# Side-chain chemistry at a nanobody interface with an ETS domain

A binder at this site had to reconcile two kinds of chemistry. The target, an ETS domain-containing protein from Endopterygota, presented lysines and arginines beside a hydrophobic patch, so charges had to be paired close to where nonpolar surface was buried. All structures and binding changes described here were computed from predicted interfaces, and none was measured.

Target sequence: MPASDITSGSGQIQLWQFLLELLSDSTNATCITWEGTNGEFKLTDPDEVARRWGERKSKPNMNYDKLSRALR

Starting nanobody: QVKLQESGGGLVQPGESLTLSCAVSVRDFSEYDLGWYRQAPGKQREMVASISDSGRTKYLDSVKGRFTVSRDNTKNTVKLQMNSLKPEDTAIYYCNADLAVPGDMFDYWGQGTQVTVSS

Folding the sequences together gives this model.
Amino acid sequence: MPASDITSGSGQIQLWQFLLELLSDSTNATCITWEGTNGEFKLTDPDEVARRWGERKSKPNMNYDKLSRALR
Amino acid sequence: QVKLQESGGGLVQPGESLTLSCAVSVRDFSEYDLGWYRQAPGKQREMVASISDSGRTKYLDSVKGRFTVSRDNTKNTVKLQMNSLKPEDTAIYYCNADLAVPGDMFDYWGQGTQVTVSS
Repeated sequence: MPASDITSGSGQIQLWQFLLELLSDSTNATCITWEGTNGEFKLTDPDEVARRWGERKSKPNMNYDKLSRALR
Repeated sequence: QVKLQESGGGLVQPGESLTLSCAVSVRDFSEYDLGWYRQAPGKQREMVASISDSGRTKYLDSVKGRFTVSRDNTKNTVKLQMNSLKPEDTAIYYCNADLAVPGDMFDYWGQGTQVTVSS
């Protein structure tokens, strides 16, 4: 990837990639887990997922209201 | 085309002040969270100051009391007042605007403006 993580629209982790990272580690089942057999998931702790997403993106104003809007 | 344009950087002596400004060409500016980030040579980018769509501000601990972020929703601008500048504040400063919409997250960045505080 480019040496800079702050360029607009390029090289940024996307929300779906972040969720897949969390889901790939079963120790995260306390906040997000696979559900069913169709690639569906559920947020077992939505506020924690939003907090972690905000940490990943360095966005201190991230919360579940905003995260859930993006997930629709 | 979305554009964030920073201005106001420069070379100053310790203890002096600078005001950074960022013009943000988006629709619905008032709905965006805005922020200032900085990156010094050899260091990771760090959040310096943020101001939410509701006007709540947050600051990096090392700049609290010296820096103030503000927004003007009528001019689509976000500003960073930097007082009592120290050599440690030397970095490229970037403006950021982000918004969650149905099915997506917009995350826009400016090109950066250099701030240099002489030692």

Residues are numbered sequentially along each chain, without an antibody numbering scheme. At the outset, the binder's Asp33, Asp98 and Asp107 formed salt bridges with target lysines, while its framework and CDR2 met the target's Ser58–Asn61 loop. In each round, a script mutated the incumbent, the best design so far, and the variant was compared with it.

## CDR3 and the helical face

Round 1 put alanine in place of the binder's Ser52, which lay against the target's Asn61, and asparagine in place of Gly103, whose backbone hydrogen-bonded to the target's Arg69, Ala70 and Arg72. With these mutations, the binder was predicted to grip far worse. No reliable pose emerged, and neither change could be blamed separately.

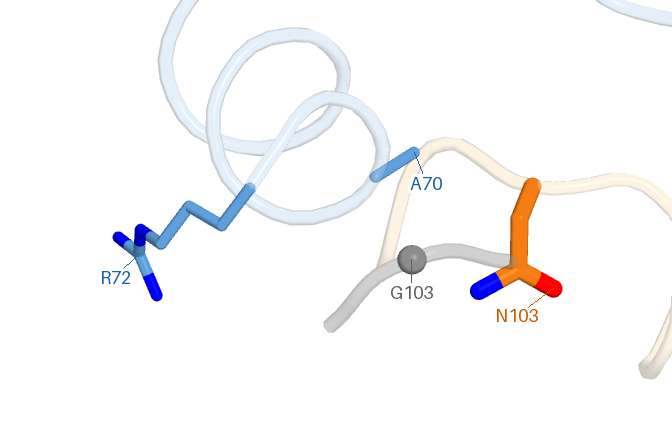
Asparagine in place of Gly103, laid onto the incumbent's pose near the target's Ala70 and Arg72, with the old side chain gray, the new one orange and target residues blue. These views use one predicted model apiece and draw its polar contacts as dashes; only those that persist from model to model count as bonds in the text.

Round 2 put methionine in place of Ala100, which touched the target's Lys66, and isoleucine in place of Tyr108, which had no lasting contact. The binder ended up with better predicted binding and became the incumbent. Met100 reached the target's Trp53, Met62, Lys66 and Leu67, while the binder's Met105 traded Met62 and Ala70 for Lys57. A long, flexible, nonpolar chain plausibly filled this patch better, although Ile108, which made no steady contact, may have contributed indirectly.

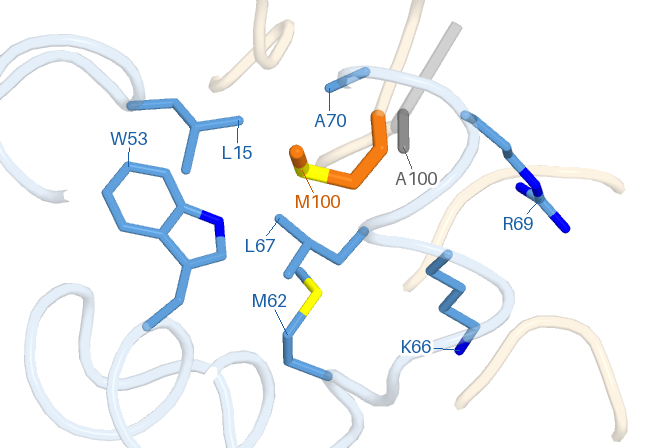
Methionine in place of Ala100, among the target's Trp53, Met62, Lys66 and Leu67.

Round 3 put glutamate in place of Phe106, which had no stable contact with the target. The computed effect on binding was favorable, and the mutation was kept. Glu106 also stayed clear of the target, but the binder's Asp104 now packed against the target's Gln14 and hydrogen-bonded to the Leu15 backbone. Glutamate may have adjusted the loop or complemented the site's positive charge from a distance.

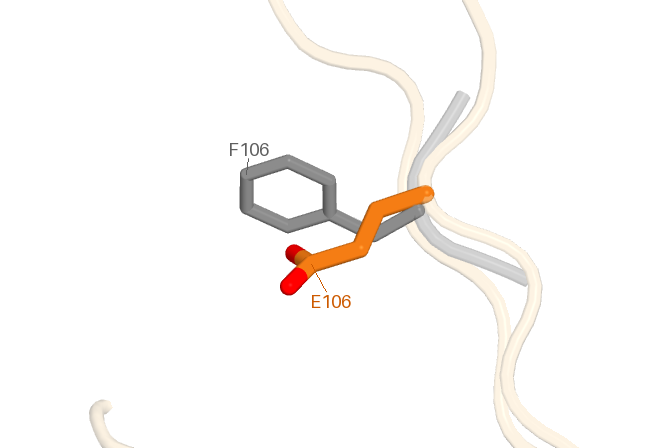
Glutamate in place of Phe106, with no target residue close enough to draw.

Round 4 put threonine in place of Arg56, which grazed the target's Asn61, and alanine in place of Met100, which covered the hydrophobic patch. This variant was expected to bind far worse. It had no dependable pose. Lost packing probably mattered, but the starting design had docked with alanine there, so that alone was an incomplete explanation.

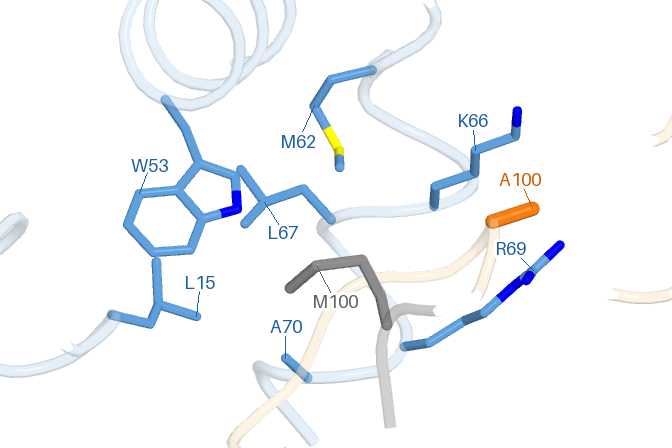
Alanine in place of Met100, laid onto the incumbent's pose near the target's Trp53, Met62, Lys66 and Leu67.

## The lysine-rich surface and its margins

Round 5 put glutamine in place of Asp33, which paired with the target's Lys66, and valine in place of Gly103, a backbone partner of the target's Ala70. With both, the modelled grip was far worse. No convincing pose was found. Glutamine removed a charge and valine restricted the backbone, and either might have been responsible.

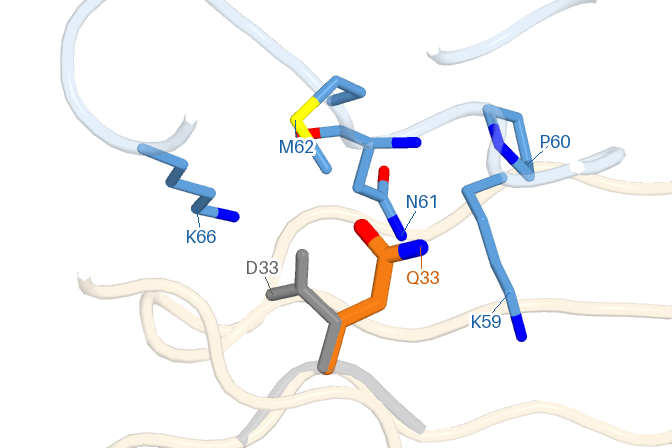
Glutamine in place of Asp33, laid onto the incumbent's pose near the target's Asn61, Met62 and Lys66.

Round 6 put phenylalanine in place of Asp104, which contacted the target's Gln14 and the Leu15 backbone. The binder ended up far weaker in the prediction. This single change left it without a settled pose, suggesting that the position needed a small polar group able to accept a hydrogen bond.

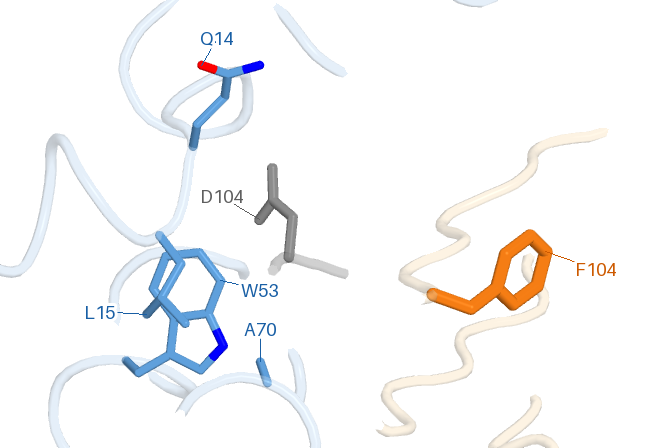
Phenylalanine in place of Asp104, laid onto the incumbent's pose near the target's Gln14 and Leu15.

Round 7 put aspartate in place of Ser50, hydrogen-bonded to the target's Asn61, and isoleucine in place of Asp107, salt-bridged to the target's Lys59. The predicted effect on binding was detrimental. Asp50 paired with the target's Lys66, and Ile107 lay against Lys57 and Lys59. The pose shifted, costing contacts with the target's Ser58, Pro60 and Asn61 while creating others. The new pairings apparently did not repay those lost.

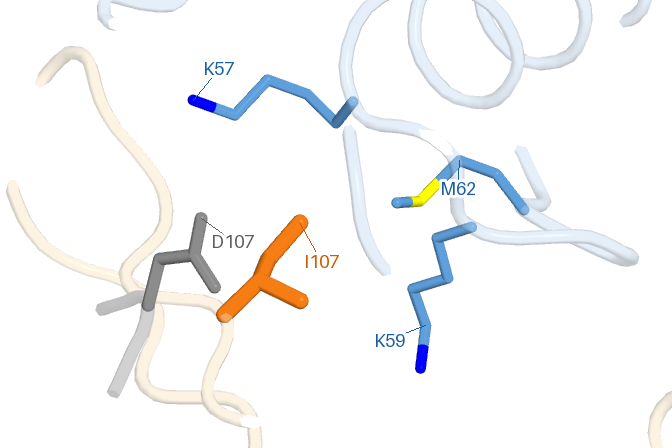
Isoleucine in place of Asp107, beside the target's Lys57, Lys59 and Met62.

Round 8 put serine in place of Asn96, hydrogen-bonded to the target's Lys59, and arginine in place of Leu99, which brushed the target's Arg69. This variant was predicted to bind better and became the incumbent. Ser96 preserved the hydrogen bond with a shorter side chain, and Arg99 made no persistent contact. The contacts did not explain the gain.

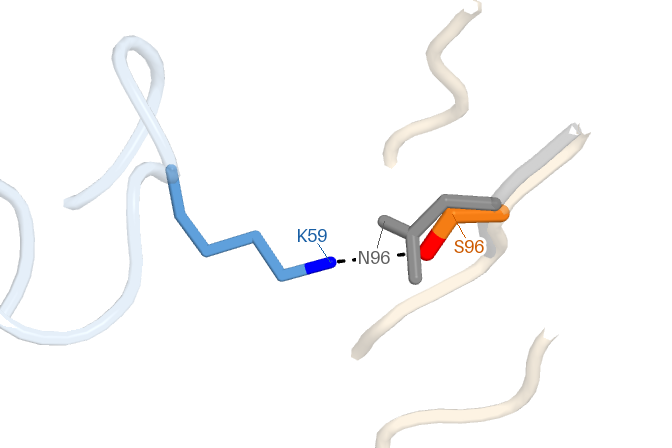
Serine in place of Asn96, beside the target's Lys59.

Round 9 put tyrosine in place of Asp98, salt-bridged to the target's Lys59, and tryptophan in place of Gly103, a backbone partner of the target's Ala70. With these aromatics, the binder was computed to grip worse. Tyr98 packed against the target's Lys59 and Met62. Trp103 kept its backbone bond, added one to Leu15 and reached Trp16, Phe41 and Leu71. However, the binder's Asp104 lost Leu15, Asp107 lost Lys57 and Met100 lost Leu67. The added packing seemed insufficient to offset these losses and the missing Asp98 charge.

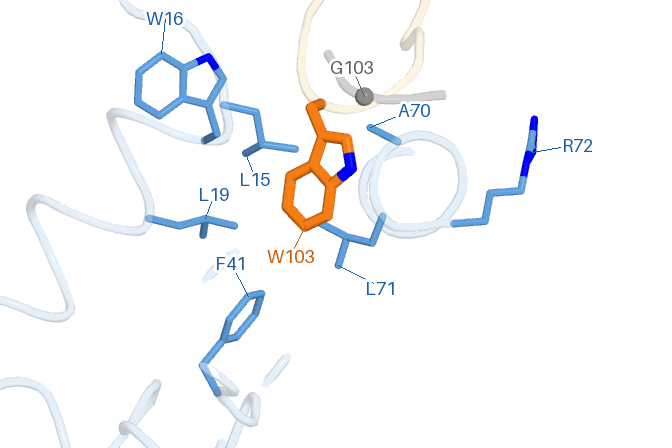
Tryptophan in place of Gly103, among the target's Leu15, Trp16, Phe41, Ala70 and Leu71.

## CDR1, CDR2 and the acidic side of CDR3

Round 10 put serine in place of Asp33, the partner of the target's Lys66, and threonine in place of Ser52, which rested on the target's Asn61. The binder ended up with far worse predicted binding. No trustworthy pose remained. Loss of the salt bridge was a plausible cause, though threonine's extra methyl group might also have crowded the loop.

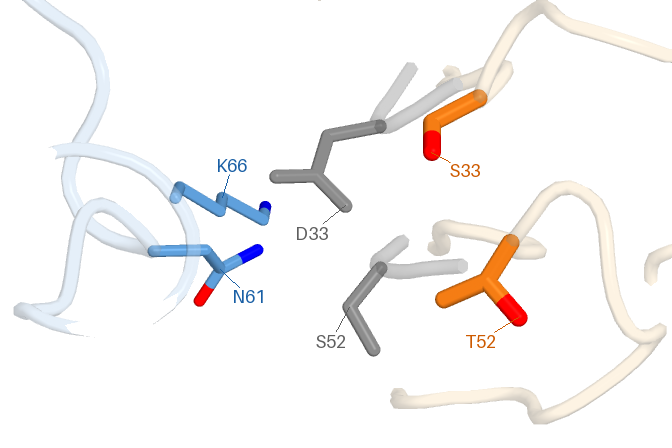
Serine in place of Asp33 and threonine in place of Ser52, near the target's Asn61 and Lys66.

Round 11 put lysine in place of Asp98, paired with the target's Lys59, and leucine in place of Asp104, which met the target's Gln14 and Leu15. The modelled effect on binding was severely detrimental. The complex had no well-defined pose. Lysine presumably repelled Lys59, and leucine, like phenylalanine earlier, lacked a side-chain hydrogen-bond acceptor.

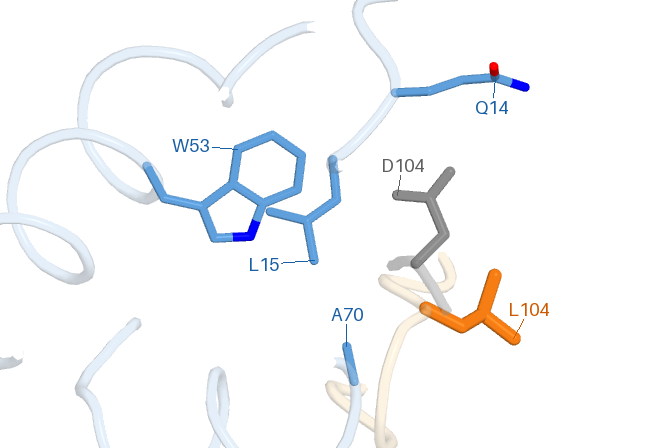
Leucine in place of Asp104, laid onto the incumbent's pose near the target's Gln14 and Leu15.

Round 12 put glutamine in place of Ser52, next to the target's Asn61, and tryptophan in place of Asp107, which bridged the target's Lys57 and Lys59. This variant was expected to bind far worse. Gln52 only skimmed the target's Asn61 and Lys66, while Trp107 lay against Ser58 and Lys59. The pose moved, and the binder's Tyr37, Met47 and Lys58 lost their original contacts with the target loop. New salt bridges elsewhere apparently could not compensate.

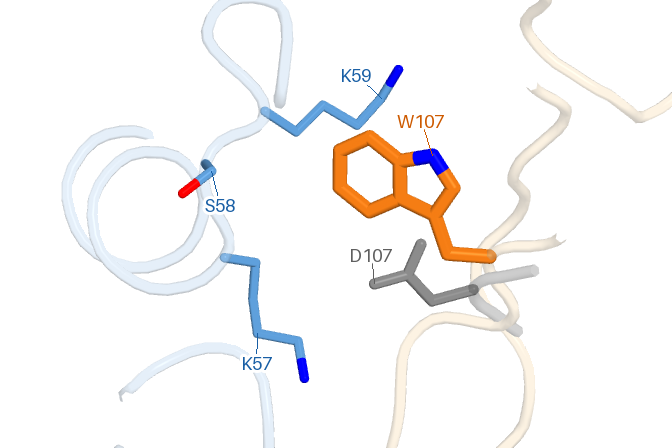
Tryptophan in place of Asp107, beside the target's Lys57, Ser58 and Lys59.

## The CDR3 tip and the flanking contacts

Round 13 put alanine in place of Gly103, whose backbone bonded to the target's Ala70. With this mutation, the predicted grip was worse. The hydrogen bond survived, so the contacts offered no explanation. Since every variant replacing this glycine had fared worse, the loop may have depended on its conformational freedom.

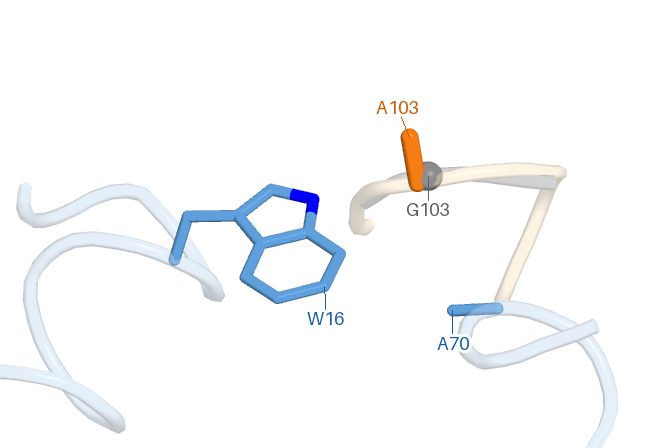
Alanine in place of Gly103, near the target's Trp16 and Ala70.

Round 14 put phenylalanine in place of Asp33, paired with the target's Lys66, and tryptophan in place of Pro102, which lightly touched the target's Arg69 and Ala70. The binder ended up far worse in computed binding. No credible pose emerged, as with the other Asp33 replacements. This implicated the salt bridge, although each had come with a second mutation.

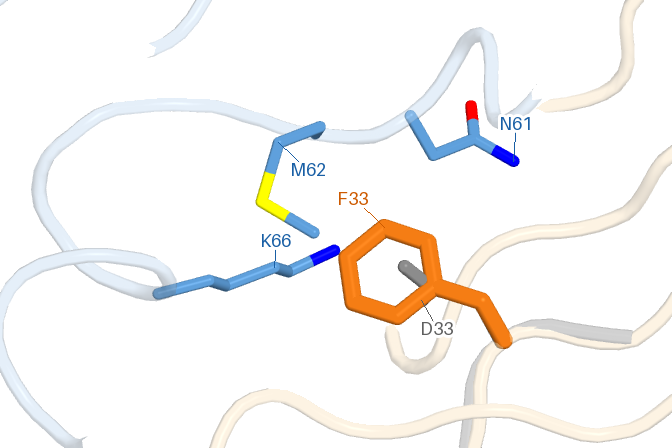
Phenylalanine in place of Asp33, laid onto the incumbent's pose near the target's Asn61, Met62 and Lys66.

Round 15 put tryptophan alone in place of Asp107, the partner of the target's Lys57 and Lys59. The predicted effect on binding was strongly detrimental. No reliable pose was obtained. Together with the earlier isoleucine and tryptophan variants, this suggested that nonpolar packing could not replace a carboxylate between these lysines.

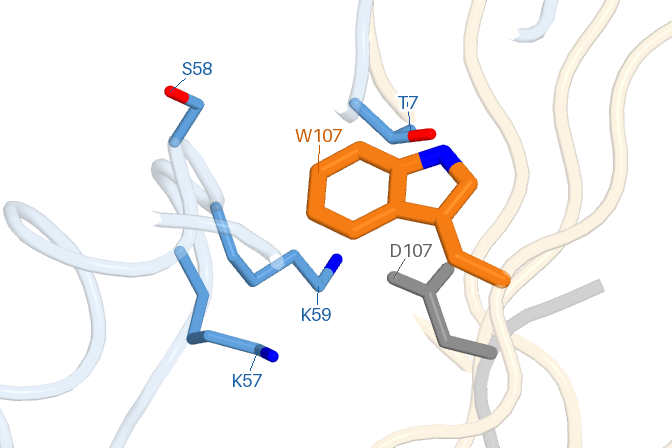
Tryptophan in place of Asp107, near the target's Thr7, Lys57, Ser58 and Lys59.

Round 16 put glutamine in place of Ser52, against the target's Asn61, and asparagine in place of the binder's Lys58, hydrogen-bonded to the target's Pro60 backbone. This variant was predicted to bind far worse. Gln52 bonded to the target's Lys66, Asn58 touched Asn61, and the binder's Asp53 paired with Arg69. The Pro60 bond vanished, as did the binder's Ser96 bond to Lys59 and Asp107 bridge to Lys57, suggesting that changes in CDR2 had loosened CDR3.

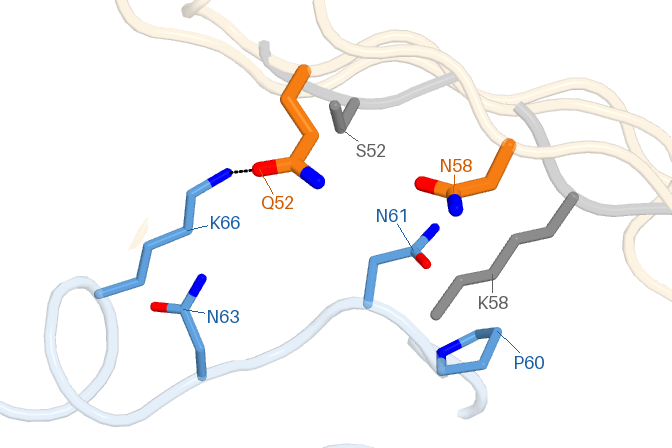
Glutamine in place of Ser52 and asparagine in place of Lys58, near the target's Pro60, Asn61 and Lys66.

Round 17 put alanine in place of Met100, which filled the hydrophobic patch, and tyrosine in place of Met105, which lay on the target's Trp53, Lys57 and Lys59. With this pair, the modelled grip was worse. Ala100 merely grazed the target's Lys66, Arg69 and Ala70, Tyr105 packed against Trp53 and Met62, and the binder's Asp104 lost Gln14 and Leu15. Tyrosine may have partly covered the vacated surface.

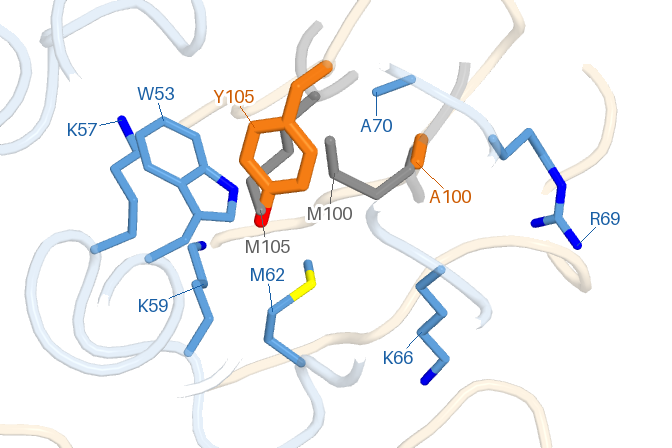
Alanine in place of Met100 and tyrosine in place of Met105, near the target's Trp53, Met62 and Lys66.

## The interface as a whole

The best design was the incumbent from round 8, carrying Ser96, Arg99, Met100, Glu106 and Ile108. It had a confidently modelled interface and was predicted to bind far better than the starting nanobody.

Final sequence: QVKLQESGGGLVQPGESLTLSCAVSVRDFSEYDLGWYRQAPGKQREMVASISDSGRTKYLDSVKGRFTVSRDNTKNTVKLQMNSLKPEDTAIYYCSADRMVPGDMEDIWGQGTQVTVSS

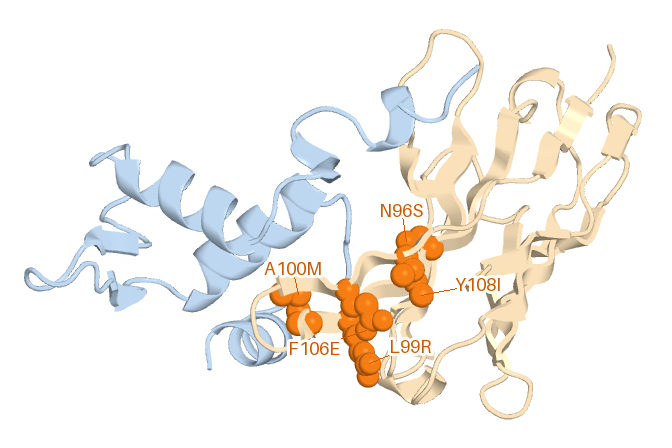
The final complex, with the target pale blue, the binder pale orange and side chains that differ from the start as orange spheres.

The predictions favored carboxylates facing the target's lysines: the binder's Asp33 and Asp53 at Lys66, Asp98 at Lys59, and Asp107 at both Lys57 and Lys59. They also favored flexible nonpolar packing around the target's Trp53, supplied by Met100 and Met105. The binder's CDR3 did best with glycine at 103, aspartate at 104 and, away from direct contact, glutamate at 106. The target's Ser58–Asn61 loop was held by the binder's Tyr37, Met47 and Lys58 and by small serines at 50, 52 and 96.

The predictions disfavored exchanging the interface aspartates for hydrophobic or basic residues, adding a side chain at 103, shortening Met100 or altering Ser52. The evidence was firmest at 103, 104 and 107, where single mutations were tested, and elsewhere these cautions rested on paired changes.